# Fitting an antibody Fv to the helices of tick CHCHD7

This site on coiled-coil-helix-coiled-coil-helix domain-containing protein 7 (CHCHD7) from Ixodidae poses a mixed chemical problem. Aromatic rings and a methionine lie among lysines and acidic residues, so a binder must cover greasy surface while accommodating the charges around it.

Target: MMTGASSTRTQSFENAAEQRNNNPCFKEQKLSMKCLEDNGYDYDKCQAYFANFKACKGFWLAIVKDRRRKGIHPAMPPLEERDSIKQEYLKQEAQRRRSGGRPGS

Starting Fv: VH: QVQLVQSGAEVKKPGASVKVSCKASGYTFTKYLINWMRQAPGQGLEWMGWIAPKTGKTTYADKFQGRVTFTLDTSISTAYMELSRLRSDDTAVYYCARLNFFLDSGIYGLDIWGQGTLVTVSS VL: DVVMTQSPLSLPVTLGQPASISCRSSQSIEDFHFGIVLHWYLQKPGQSPQLLIYLVSNRASGVPDRFSGSGSGTDFTLKISRVEAEDVGVYYCMQDLQLLITFGQGTKLEIK

H: and L: mark the antibody's heavy and light chains, and unprefixed residues belong to the target. Numbering is sequential along each chain. All structures and binding effects here come from computation, not experiment.

## H:F101->N

This CDR-H3 mutation is predicted to improve binding. The phenylalanine lies against M33 and Y41, whereas asparagine hydrogen-bonds to E37, and the pose shifts to bring H:L103 against K30. A small polar group plausibly suits this partly charged surface better. The variant becomes the current lead.

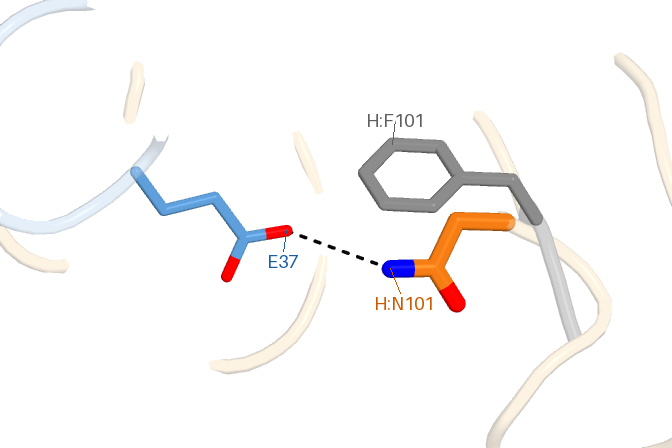
H:F101->N beside E37, with the old side chain gray, the new one orange and target residues blue. These views use one predicted model apiece and draw its polar contacts as dashes; only those that persist from model to model count as bonds in the text.

## H:K54->Y

Tyrosine at this CDR-H2 position is computed to be unfavorable. Lysine forms a salt bridge with D38, despite sitting near the like charge of K34, while tyrosine has no reliably modelled placement. The bridge probably outweighs the repulsion, and lysine stays.

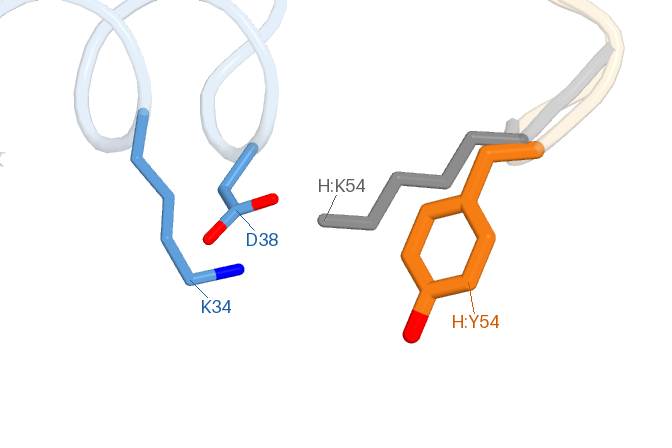
H:K54->Y with target K34 and D38.

## H:W50->L

Predicted binding is essentially unchanged by this CDR-H2 mutation. Tryptophan only grazes Y41 in the current lead, and leucine makes no lasting contact in the shifted pose, so there seems little to lose. The lead keeps tryptophan.

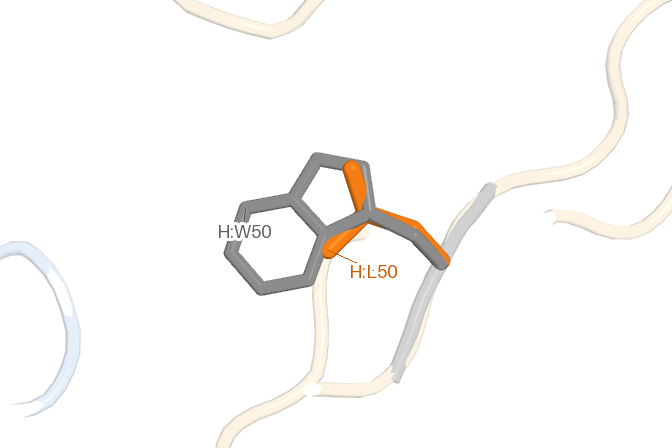
H:W50->L, with no target residue close enough to draw.

## L:F32->L

In CDR-L1, this mutation brings a large predicted gain. Leucine keeps the ring's contacts with F50 and F53 and adds K54, while the pose shifts and H:N101 gains a hydrogen bond to Y41. The smaller, branched hydrophobe may let both chains seat better. It joins H:N101 in the current lead.

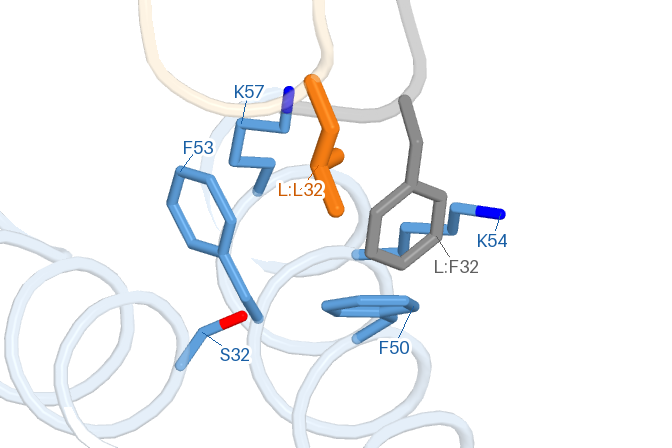
L:F32->L among target S32, F50, F53, K54 and K57.

## L:H33->F

The modelled interaction gets much weaker with phenylalanine at the next CDR-L1 position. Both rings rest against S32, M33, F50 and F53, but histidine's hydrogen bond to S32 and its backbone hydrogen bond to Q29 disappear. L:Q98 also leaves Y43 as the pose moves. Packing alone appears insufficient, so histidine stays.

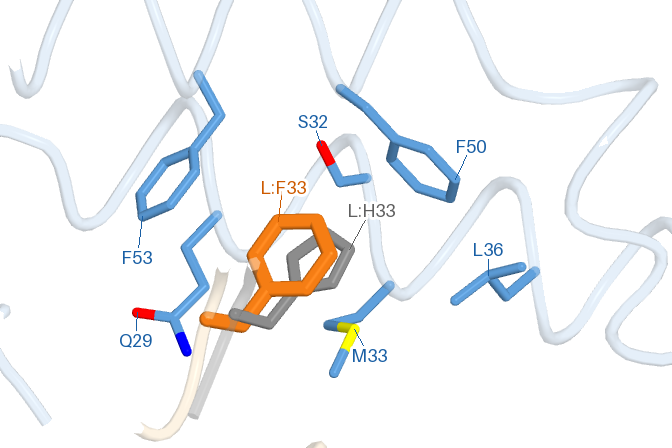
L:H33->F with target Q29, S32, M33, L36, F50 and F53.

## H:G106->F

Adding a ring here in CDR-H3 is computed to be neutral. Glycine brushes F13, while phenylalanine lies against A16 in an altered pose. Trading one apparently peripheral contact for another achieves little, and the mutation is not kept.

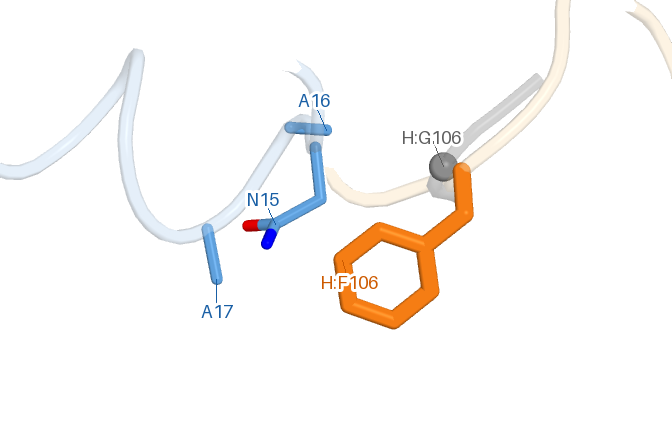
H:G106->F near target N15, A16 and A17.

## L:N58->Q

Lengthening this CDR-L2 amide is predicted to impair binding. Asparagine contacts Q11 and hydrogen-bonds to the S12 backbone. Glutamine holds neither, and the shifted pose also loses the bond from H:N101 to Y41. The extra methylene probably misplaces the amide, so asparagine remains.

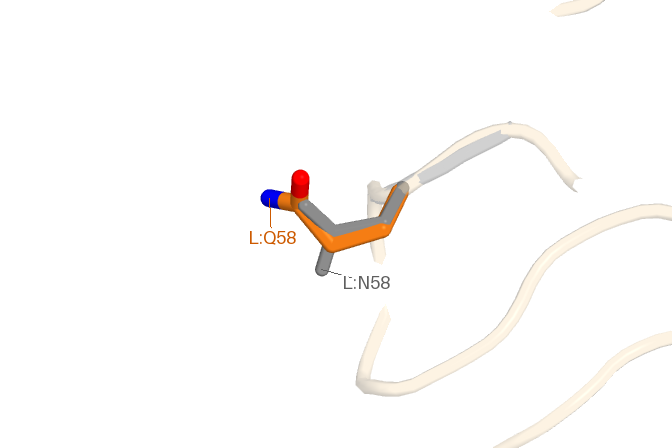
L:N58->Q, with no target residue within drawing range.

## H:L33->Y

This CDR-H1 mutation gives a predicted loss and is dropped. Leucine and tyrosine both sit against Y41. The pose moves, but the contacts do not explain the result.

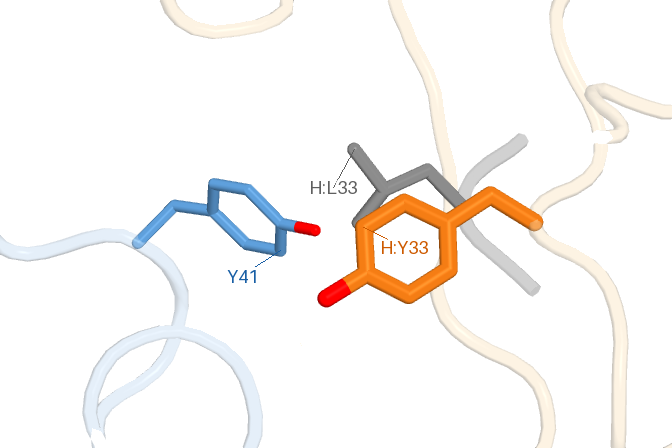
H:L33->Y beside target Y41.

## H:N101->V

Valine in CDR-H3 is predicted to weaken binding. It only skims M33 and Y41 and cannot supply asparagine's hydrogen bond to Y41. As the pose changes, H:L103 loses Q29, K30 and M33. With phenylalanine also inferior here, a polar anchor seems to help position the loop, and asparagine is retained.

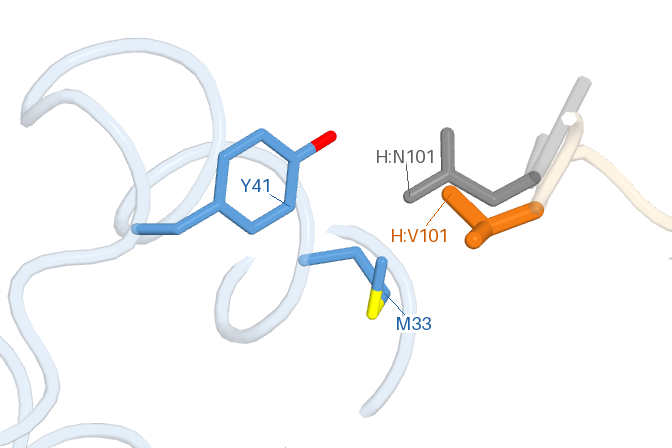
H:N101->V with target M33 and Y41.

## H:K57->R

The modelled interaction gets stronger with arginine at this CDR-H2 position. Lysine simply rests on G40. In the adjusted pose, arginine keeps that contact, hydrogen-bonds to the G40 and Y41 backbone, and lies against D42, forming a salt bridge. Its broad guanidinium likely reaches several acceptors that a single amine cannot span. The current lead takes this mutation.

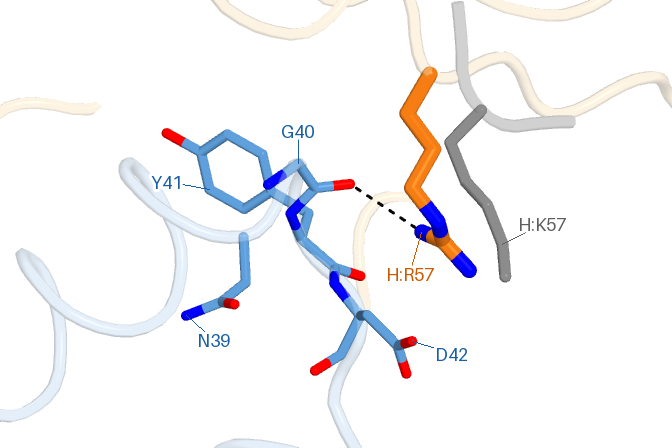
H:K57->R alongside target N39, G40, Y41 and D42.

## L:S57->D

An acid at this CDR-L2 position leaves predicted binding about level. Neither serine nor aspartate holds a target contact, so the new charge apparently has no partner. Serine stays.

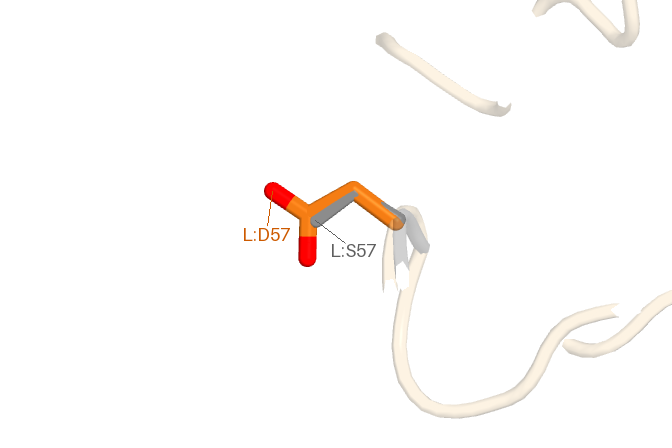
L:S57->D, with no target residue near enough to show.

## L:H33->F in the H:R57 background

On the updated lead, this mutation is computed to be unfavorable. Phenylalanine now keeps the backbone hydrogen bond to Q29 and extends its packing to Q29 and L36 in a shifted pose, yet still lacks the hydrogen bond to S32. That loss is common to both phenylalanine variants, making it the likeliest cause. The lead keeps histidine.

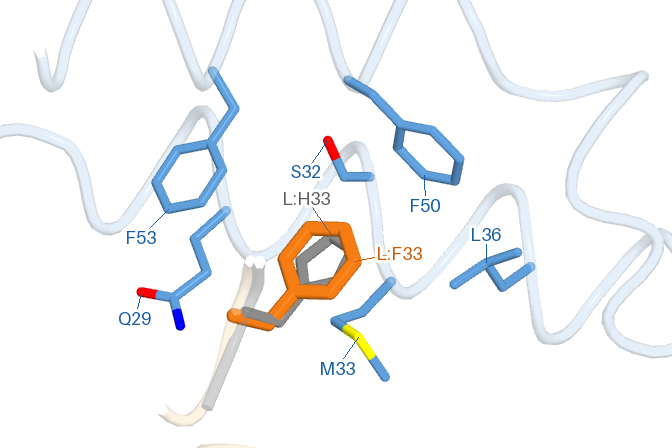
L:H33->F amid target Q29, S32, M33, L36, F50 and F53.

## L:R59->Y

A predicted loss follows this CDR-L2 mutation. Arginine has no persistent target contact, while tyrosine reaches R9. The rearranged complex adds contacts from H:K54 to D38, H:T55 to N39 and L:D65 to S7, but H:F102 leaves E37. The additions may not repay the disturbance to CDR-H3, and the variant is set aside.

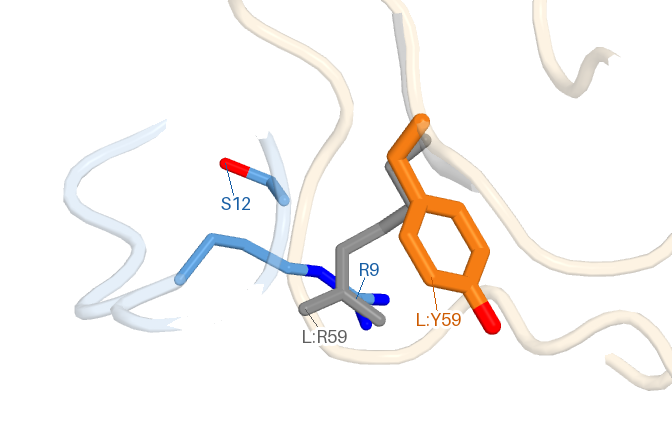
L:R59->Y near target R9 and S12.

## H:A52->T

Threonine here in CDR-H2 makes no appreciable difference to modelled binding. It turns alanine's glancing touch on G40 into fuller contact, but a glycine presumably offers little surface to bury. Alanine is kept.

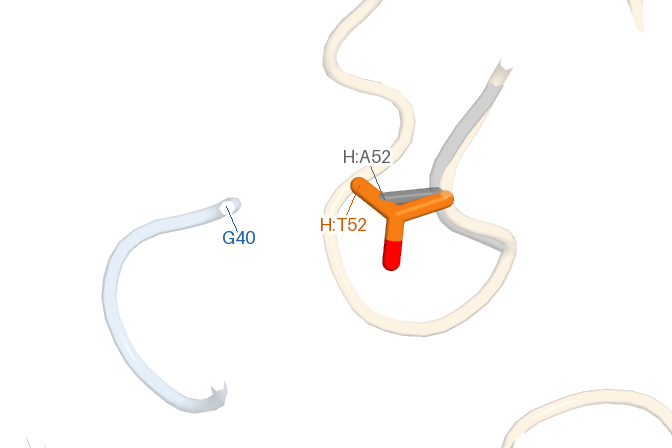
H:A52->T next to target G40.

## L:L55->F

This CDR-L2 mutation is predicted to impair binding severely. Neither side chain steadily touches the target, but the pose shifts: H:F102 leaves E37, L:L32 leaves F53, and L:H33 loses its backbone hydrogen bond to Q29. The bulkier ring probably acts indirectly by displacing neighboring loops. Leucine remains.

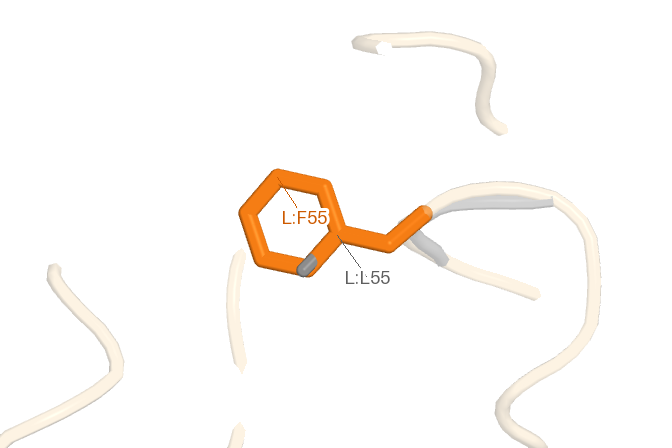
L:L55->F, with no target residue close enough to appear.

## L:S57->L

The modelled interaction gets weaker with leucine at this CDR-L2 position, so the lead is unchanged. Serine has no stable contact, and leucine merely brushes T10. Unlike aspartate, it shifts the pose, perhaps unhelpfully, though the contacts give no clear cause.

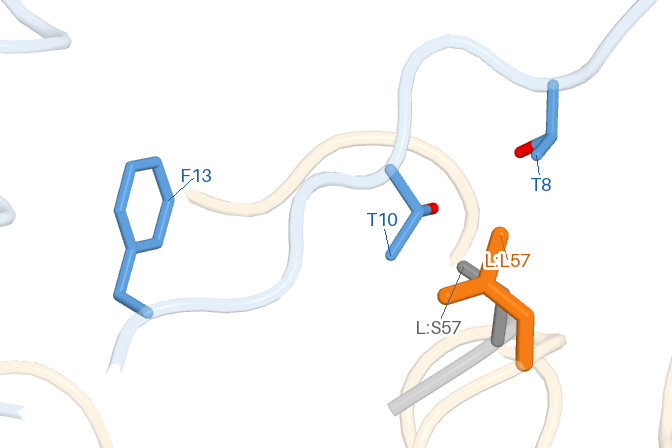
L:S57->L with target T8, T10 and F13.

## H:F101->N, L:F32->L and H:K57->R together

The best design carries these three mutations and is predicted to bind far better than the start, with moderate confidence in its modelled interface.

Final Fv: VH: QVQLVQSGAEVKKPGASVKVSCKASGYTFTKYLINWMRQAPGQGLEWMGWIAPKTGRTTYADKFQGRVTFTLDTSISTAYMELSRLRSDDTAVYYCARLNNFLDSGIYGLDIWGQGTLVTVSS VL: DVVMTQSPLSLPVTLGQPASISCRSSQSIEDLHFGIVLHWYLQKPGQSPQLLIYLVSNRASGVPDRFSGSGSGTDFTLKISRVEAEDVGVYYCMQDLQLLITFGQGTKLEIK

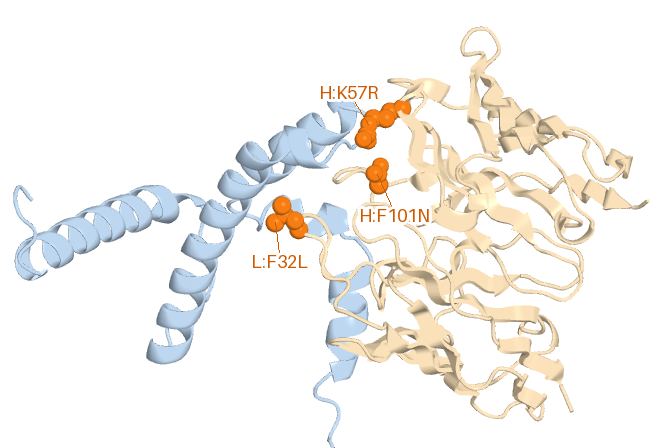
The whole final complex, with the target pale blue, the binder pale orange and side chains that differ from the start as orange spheres.

## What this target wants

On the helical patch around M33, F50 and F53, the predictions favor leucine at L:32 and a ring that can also hydrogen-bond to S32, histidine, at L:33. L:F34 and H:L103 add hydrophobic cover over M33.

Around the G40–D42 loop, they favor polar side chains with the right reach: asparagine at H:101 for Y41, arginine at H:57 for the backbone and D42, and lysine at H:54 for nearby D38. H:L33 and L:L99 supply aliphatic contact with Y41.

The models argue against replacing those polar anchors with hydrophobes, lengthening L:N58, or enlarging H:L33. They also disfavor added hydrophobic bulk in CDR-L2, especially at L:55, where a residue that makes no steady contact can still unsettle the interface.